The target is a leucine-rich repeat domain-containing protein from Bacteroidota.

Target sequence: MYIGSTEKERPDHFVVIESGDSATDILALMEEKQVFNLILDGKTCDANIFELPEFKEVLGNINIVYLSNFNIDKSEILYSLRKAIRLEIKKCAYKGKEPIDWTVFTRLEELFTPYSKRFVNLFTHPTLKTIFIEKFTEENYRFPENEILLTLSIEGSASCDWSTLTHFTKLEALYLSEIKSLTDISWLGDLNNLKDLDISLCKNIEAIIEVISKIKSLKYLHISQSGVIESLQSLASLTSLEELTIENKGKLMDKNISFLDKIPNLEYSIEIGSFGAGSDK

Starting minibinder: GYDPDFLRDFSEALMENGVTDDIIDFLLENADRLLELLDGNLFLPRSQKRSFKRLVEEVKEARENGDLDFLREKLRMIAKRFARLFDEYDERR

Co-folded model of the target and the binder:
């Protein structure tokens, strides 16, 4: 075991747990350094940590957990981490048969995970403010009403009633990636608190610039490989915009972008096929 | 290894100092480490991770063959966005 990566004044120090580490020694290190954040990597840490009684105090005394490279085939593995405020799951996914009720995670505010159809109450969780989901594979999914969620990232090929995302009435940031079923995005205009929009590899979106130009609350806009962009003129109406990045294939037919220099505080980088331009500040 | 401060410090250095030749040299010398740390960071949207990865490759090519001016602008923009996103996540803790 050791303290991960940083010795600076930054708050995000982590205890890295390895195979053969004793629970007593881990607890002593956590208390000595006042670090209650864990890195659990299945390449270097035994999975029996989630089930052995001596590790219950370690796992009951956590804030942030990075979990990777485990075979997560039982609900008990996830529930052993239920004290987490932030849980990040990468390079592994829940493959158990039991439902995972996310309300068991009573302190959870941020979740980053590959999706499972076994997840229950994910979007109705009372304190969860940030959700990043990979491999979202639902069919005909409808998002519930939610007044808590501030940031949502969805990557995947699900077939959803995407307009039900307007049920997330407090949403400030929306990141959508690799969603082939997404064509009509006109509902984005009903997200009245939306400040940060990032759309990538959503190839079938219709009229992307025209629709987005109506979202007056936007401060940050990133578009990559999504839809057909032939003119940027409609963006002139987004006078609150502070950051604009476009990285698309195709051809920009109307190359007049000088209006962007008239938007106060805007910095931009635009690449559409062979066309390239950026702000000079 | 997991090192969230390394990526954050790189982004902040870009914002403070601009995209100097020394910073580009550092980026290219540390590209594999930066890309590994980026892939392990789940707080950044995947599009921004892809944009940074592609930008590193473009900078490598341009350093050997010519004009970096537009790539400096792209790098500055992505560093600004990274710095903002890290600050927002810190505020949510």
């Amino acid at each position: 075991m050791y303290i991960g990566s940083t010795e600076k004044e930054r708050p995000d120090h982590f205890v890295v747990i390895e195979s053969g580490d004793s629970a007593t020694d881990i607890l002593a290190l956590m208390e000595e350094k006042q670090v209650f954040n864990l890195i659990l990597d299945g390449k270097t840490c035994d999975a029996n940590i989630f089930e052995l009684p001596e590790f219950k105090e370690v796992l009951g005394n956590i804030n942030i957990v990075y979990l990777s490279n485990f075979n997560i085939d039982k609900s008990e593995i996830l529930y052993s981490l239920r004290k987490a405020i932030r849980l990040e799951i990468k390079k592994c996914a829940y493959k158990g048969k039991e439902p995972i009720d996310w309300t068991v995670f009573t302190r959870l505010e941020e979740l980053f995970t590959p999706y499972s159809k076994r997840f229950v109450n994910l979007f109705t969780h009372p304190t969860l403010k940030t959700i990043f989901i990979e491999k979202f594979t639902e069919e005909n999914y409808r998002f519930p009403e939610n007044e808590i969620l501030l940031t949502l990232s969805i990557e995947g090929s699900a077939s959803c009633d995407w307009s039900t995302l307007t049920h997330f009435t407090k949403l400030e940031a929306l990141y959508l990636s690799e969603i082939k079923s997404l064509t009509d995005i006109s509902w984005l205009g009903d997200l009245n608190n939306l400040k940060d929009l990032d759309i990538s590899l959503c190839k079938n979106i219709e009229a992307i610039i025209e629709v987005i130009s109506k979202i007056k609350s936007l401060k940050y806009l990133h578009i990559s490989q999504s839809g057909v962009i032939e003119s940027l003129q409609s963006l002139a109406s987004l006078t609150s915009l502070e950051e604009l990045t476009i990285e698309n294939k195709g051809k920009l037919m109307d190359k007049n972008i000088s209006f962007l220099d008239k938007i106060p505080n805007l910095e931009y980088s635009i690449e559409i096929g062979s066309f390239g331009a950026g702000s000079d500040k | 290894g997991y090192d969230p401060d390394f990526l954050r410090d790189f982004s902040e250095a870009l914002m403070e100092n601009g995209v100097t030749d020394d910073i580009i040299d550092f980026l290219l010398e540390n590209a594999d480490r930066l890309l590994e740390l980026l892939d392990g960071n789940l707080f950044l949207p995947r599009s921004q991770k892809r944009s940074f990865k592609r930008l590193v490759e473009e900078v490598k090519e341009a350093r050997e063959n010519g004009d970096l001016d537009f790539l400096r602008e792209k790098l500055r923009m992505i560093a600004k966005r990274f710095a903002r996103l890290f600050d927002e996540y810190d505020e949510r803790r």

All structures and binding effects here were predicted by computation, and none was measured in an experiment.

Trial 1 made the replacement K74T in the binder and ranked far worse than the starting design. K74, in helix 4, had formed a salt bridge with target E271. Threonine is short and uncharged, so losing that pair is a plausible cause, although the variant could not be placed reliably on the target. The start remained the parent, the design on which the next trial was built.

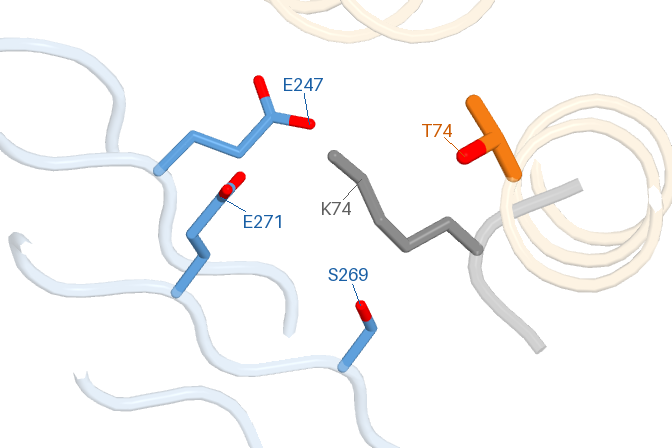
K74T laid onto the parent's pose, with the old side chain gray, the new one orange, and target E247, S269 and E271 blue. Dashes in these pictures mark polar contacts in a single prediction; the text counts only contacts that most of the models share.

Trial 2, R46S in helix 3, scored far above the parent. The arginine had paired with target E134 and rested against E155, whereas serine hydrogen-bonded to E155. Binder K49 also came near the like-charged target K90. The long arginine may have fitted this spot poorly enough to outweigh its salt bridge. R46S was carried forward.

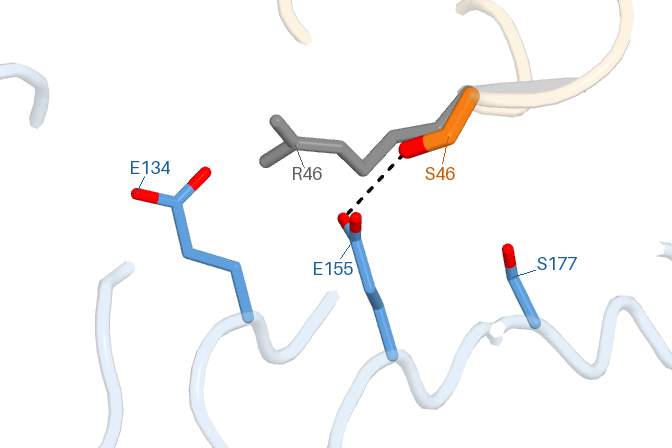
R46S beside target E134, E155 and S177.

In trial 3, P4F in the N-terminal loop was disfavored by the calculation. Proline had made no lasting contact, while phenylalanine lay against target T6 and shared a backbone hydrogen bond with it. The binder shifted, adding contacts near its N-terminus but pulling its L42 away from target E88, K90 and F112. That exchange probably cost more than it gained, and P4 stayed.

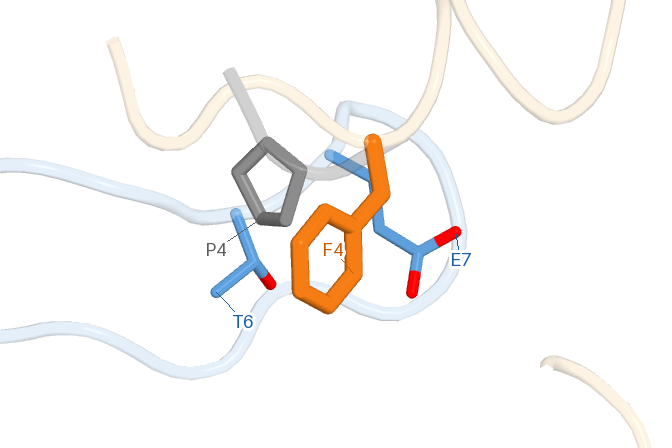
P4F near target T6 and E7, with the parent laid onto the new pose.

Trial 4 combined L42F and Y89R and ranked about level with the parent. At loop position 42, phenylalanine kept leucine's contacts with target E88, K90 and F112, and exchanged Y66 for I89. In helix 4, binder Y89 had hydrogen-bonded to target R86 and E88. Arginine instead made a salt bridge to E88 and a hydrogen bond to Y66, but put a positive charge beside R86. Gains and losses may have canceled, and neither replacement was kept.

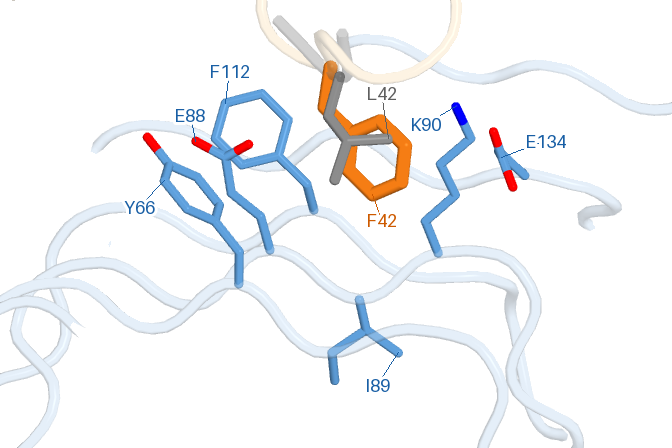
L42F among target Y66, E88, I89, K90 and F112.

Trial 5, R76K in helix 4, was predicted to destabilize the complex greatly. Arginine had formed a salt bridge with target E267, but lysine found no steady partner. The pose moved, with binder F43 gaining contacts as Y2 and L42 lost some. Charge alone was apparently insufficient, perhaps because the site needs arginine's reach and broad hydrogen-bonding head.

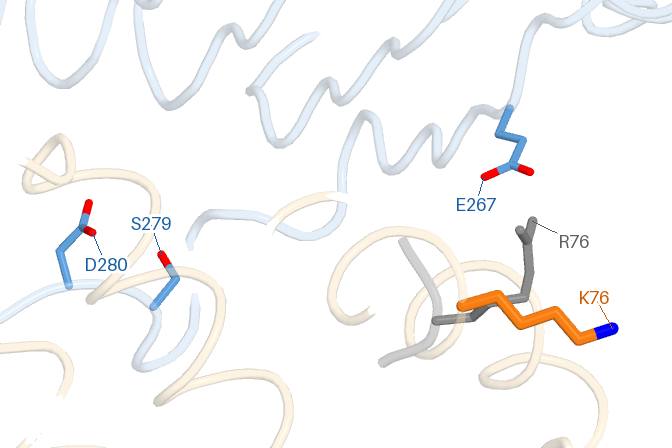
R76K with target E267, S279 and D280.

The R50E and K80G pair of trial 6 scored below the parent. R50, in helix 3, had hydrogen-bonded to target S177 and S200, paired with E178 and leaned on L201. K80, in helix 4, had touched target E243 and paired with E267. Neither new residue held a contact, and binder S46 lost its hydrogen bond. Removing positive groups from this acidic surface likely hurt, though the two effects cannot be separated.

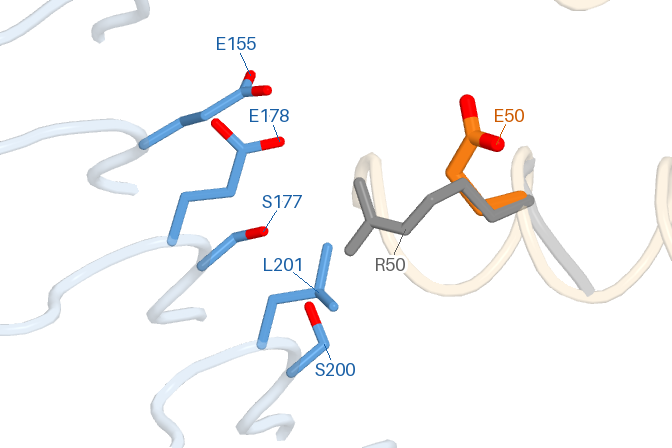
R50E near target S177, E178, S200 and L201.

Trial 7 joined P4F to S46G and ranked far worse. Phenylalanine again met target T6, while glycine gave up serine's hydrogen bond to target E155, and binder R81 lost its salt bridge to target D196. The drop exceeded that of P4F alone, suggesting an added cost from glycine, possibly through a more flexible start to helix 3.

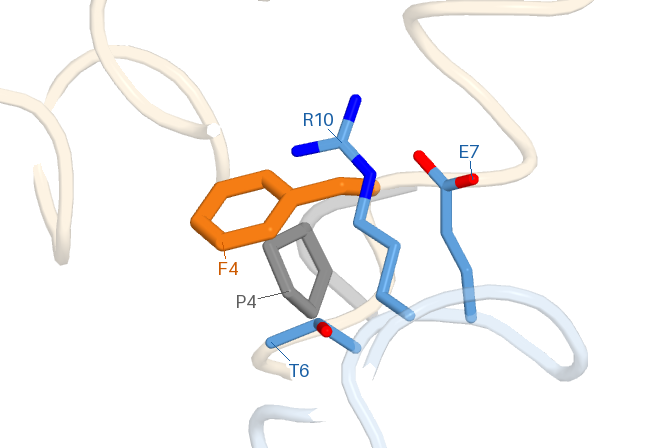
P4F beside target T6, E7 and R10, with the parent laid onto the new pose.

Trial 8, D3M with R84E, was strongly disfavored by the calculation. Binder D3, in the N-terminal loop, had only grazed target T6, whereas R84 in helix 4 had bridged target D196 and E243 and lain against Y220. No dependable pose emerged, so the new contacts are unknown. Repulsion between the new glutamate and those acids is a reasonable guess, but R84E was not tested alone.

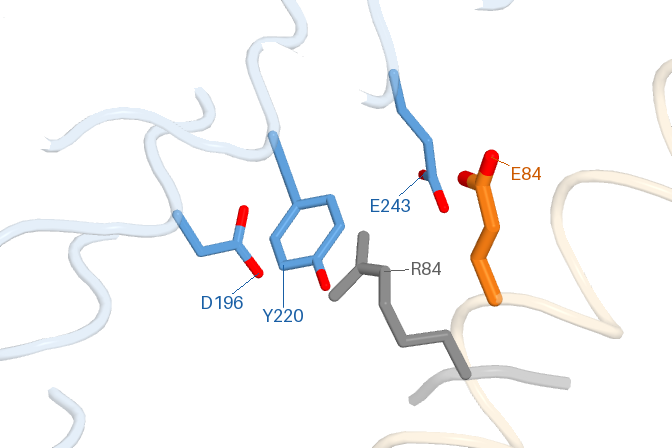
R84E laid onto the parent's pose, near target D196, Y220 and E243.

Trial 9 put R76D and R81K into helix 4 and ranked worse than the parent. Aspartate lost the salt bridge to target E267. R81 had paired with target D196 and D198, while lysine merely brushed H222, E243 and T245. Binder F70 and E73 also lost contacts near the target's C-terminus. Either replacement could have contributed, and both arginines were retained.

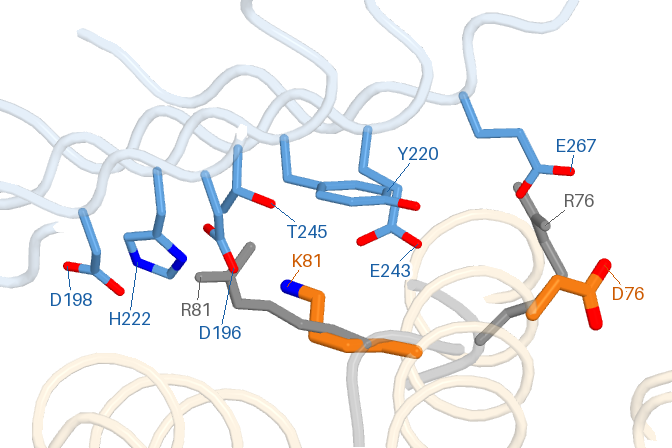
R81K and R76D with target D196, D198, H222, E243, T245 and E267.

Trial 10, Y2W with L14V, was favored by the calculation. Tryptophan in the N-terminal loop covered target I39 and Y66, as tyrosine had, and position 14 in helix 1 made no steady target contact in either form. Binder F43 gained packing against target E88, E110 and L111. Binder S46 lost its bond to target E155, so that bond was apparently dispensable. A larger ring or altered packing within the binder might have helped, but this trial could not distinguish them. Both replacements entered the parent.

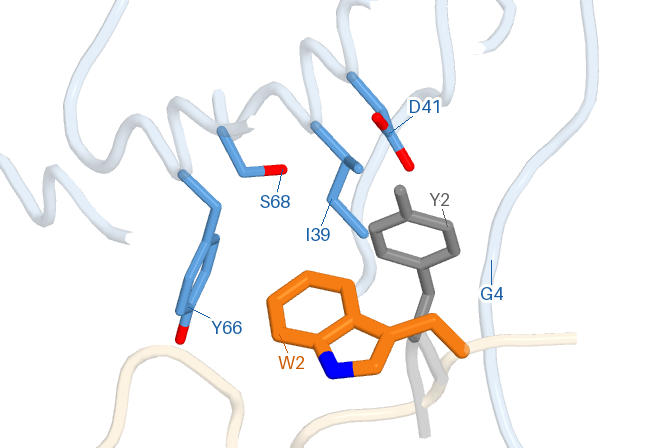
Y2W near target G4, I39, D41, Y66 and S68.

In trial 11, W2Y and A83L left the ranking essentially unchanged. Tyrosine kept the contacts with target I39 and Y66, reached F14 and hydrogen-bonded to E88. Binder position 83, in helix 4, had no consistent target contact as alanine or leucine. Either aromatic ring seemed to suit the largely hydrophobic patch, and the parent was kept.

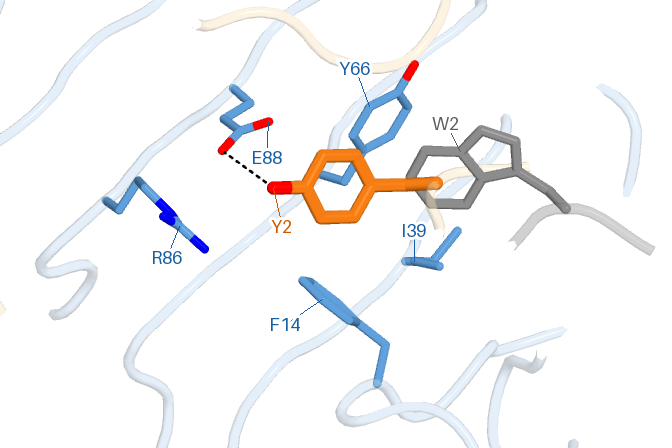
W2Y with target F14, I39, Y66 and E88, the parent laid onto the new pose.

Trial 12, Q48M in helix 3, was predicted to stabilize the complex. Glutamine had only skimmed target D198, H222 and T245, and methionine made no persistent contact. Elsewhere, binder R76 gained a salt bridge to target D280 and binder R84 settled against target E243, while binder R81 lost its bridge to target D196. These mixed changes do not clearly explain the gain. Q48M was carried forward.

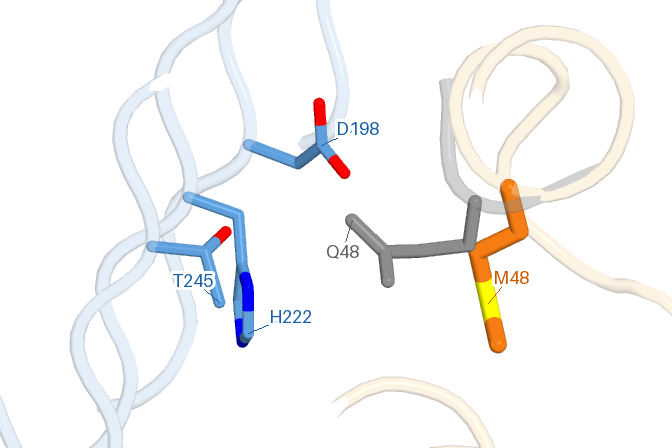
Q48M beside target D198, H222 and T245.

Trial 13 tested W2Y alone and scored about the same as the new parent. Tyrosine held on to target I39 and Y66 but not F14. Tryptophan thus offered no clear advantage, which hints that L14V mattered in trial 10, although L14V was never tried by itself. W2 stayed.

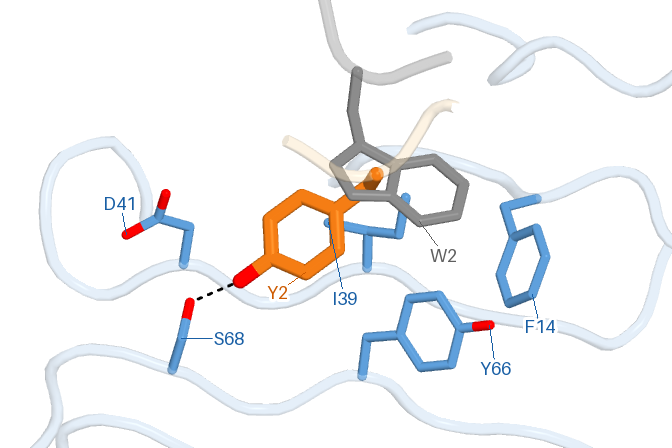
W2Y near target F14, I39 and Y66.

With D5M in helix 1, trial 14 was neither favored nor disfavored. Aspartate had hydrogen-bonded to the backbone of target E7 and rested against R10, and methionine did neither. Those peripheral contacts probably contributed little. The parent was unchanged.

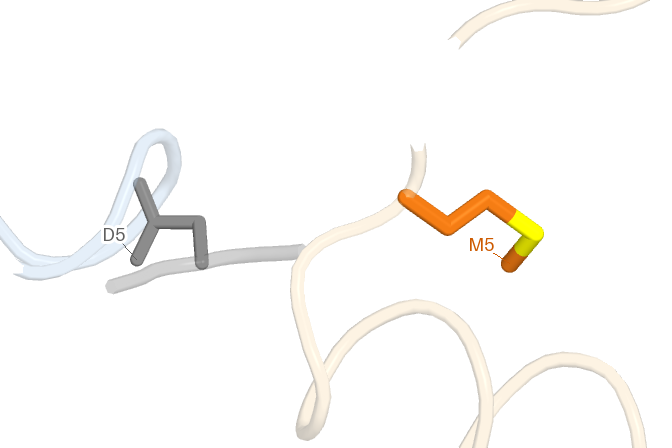
D5M with the parent laid onto the new pose and no target residue close enough to draw.

Trial 15 introduced F70T and M77Y in helix 4 and scored below the parent. F70 had covered target E271, G276 and A277, all of which threonine left. Tyrosine at 77 kept methionine's packing against target E267, Y268 and S269, adding hydrogen bonds to T245 and the L244 backbone. Lost aromatic packing may have outweighed these bonds, or the bulkier tyrosine may itself have been costly. Neither replacement was adopted.

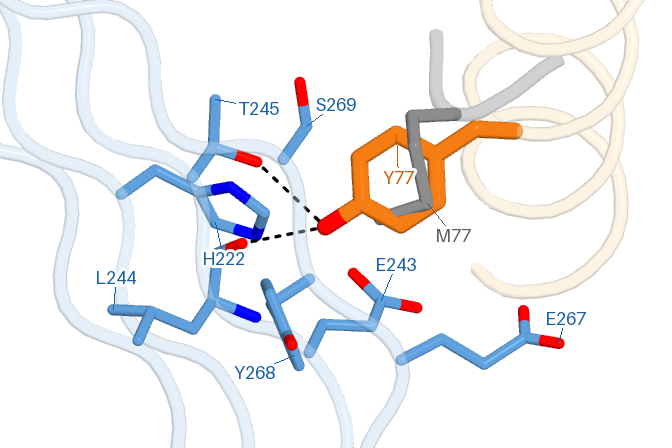
M77Y among target L244, T245, E267, Y268 and S269.

Trial 16, S47R in helix 3, ranked far worse. Serine had hydrogen-bonded to target D198, while arginine formed a salt bridge with it and lay against Y175. However, binder D5, L42 and F43 each lost a contact. As at position 46, a large residue may have disturbed the wider fit despite its complementary charge, and serine was retained.

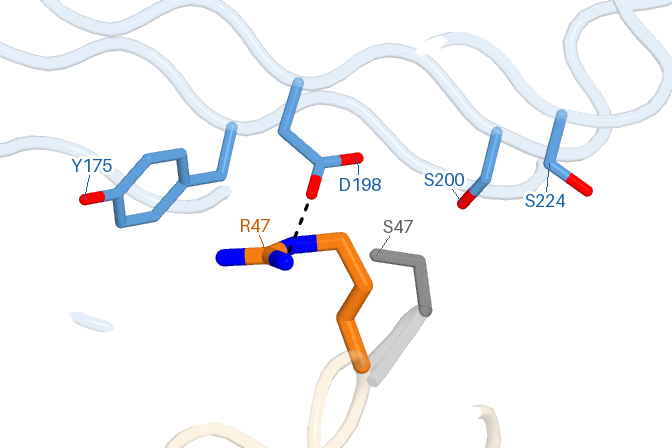
S47R beside target Y175, D198, S200 and S224.

D5F, in trial 17, ranked on a par with the parent. Phenylalanine still touched target R10 but lacked aspartate's hydrogen bond to the E7 backbone, and binder E12 lost its salt bridge to target R10. Together with D5M, this suggested a tolerant position. The replacement was not kept.

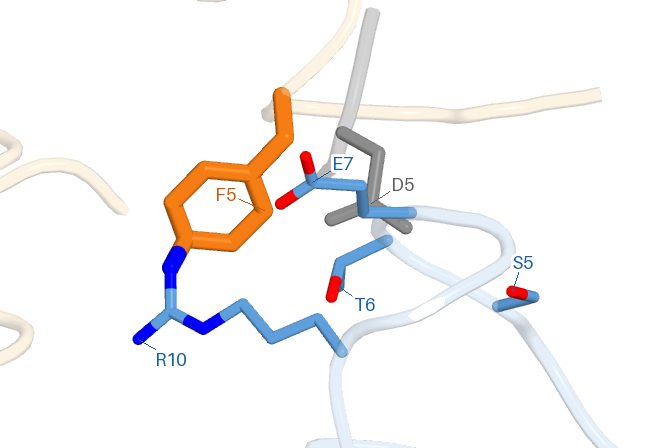
D5F near target S5, T6, E7 and R10.

The best design overall came from trial 12. It carried Y2W, L14V, R46S and Q48M, ranked far better than the start, and had a confidently predicted interface.

Final sequence: GWDPDFLRDFSEAVMENGVTDDIIDFLLENADRLLELLDGNLFLPSSMKRSFKRLVEEVKEARENGDLDFLREKLRMIAKRFARLFDEYDERR

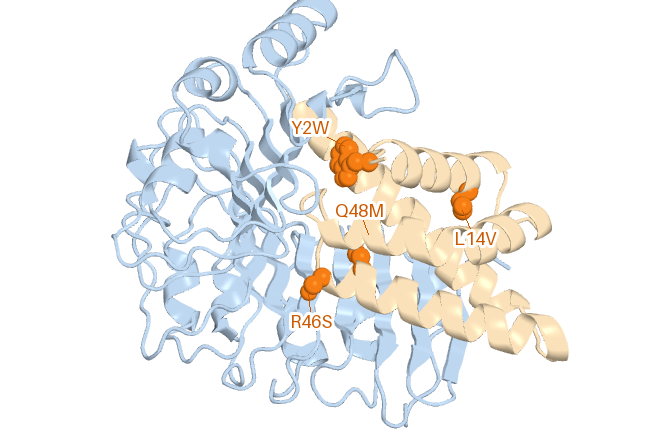
The final complex, with the target pale blue, the binder pale orange, and side chains that differ from the start as orange spheres.

Against this target, the predictions favored a binder that lines the acidic face with positive side chains. In helix 4, binder K74 met target E271, R76 met E267 and D280, K80 met E267, R81 met D198, and R84 met D196 and E243. In helix 3, binder R50 and R54 paired with target E155 and E247. Every variant that replaced one of these basic residues ranked lower, although only positions 74 and 76 were tested singly and R54 was never varied. At 76, even lysine was a poor substitute for arginine. Binder positions 46 and 47 were the exception to the preference for charge, with small, polar serine strongly favored over arginine.

The favored designs also kept hydrophobic packing around these salt bridges: binder W2 or Y2 against target I39 and Y66, binder F43 against the patch around target F112, and binder F70 and M77 against the target's C-terminal strands. Methionine was preferred to glutamine at binder position 48 without an evident contact, and position 5 accepted quite different side chains. The calculations argued against removing or reversing the interface's positive charges, placing arginine at 46 or 47, and adding phenylalanine at 4, where new local contacts came with losses elsewhere.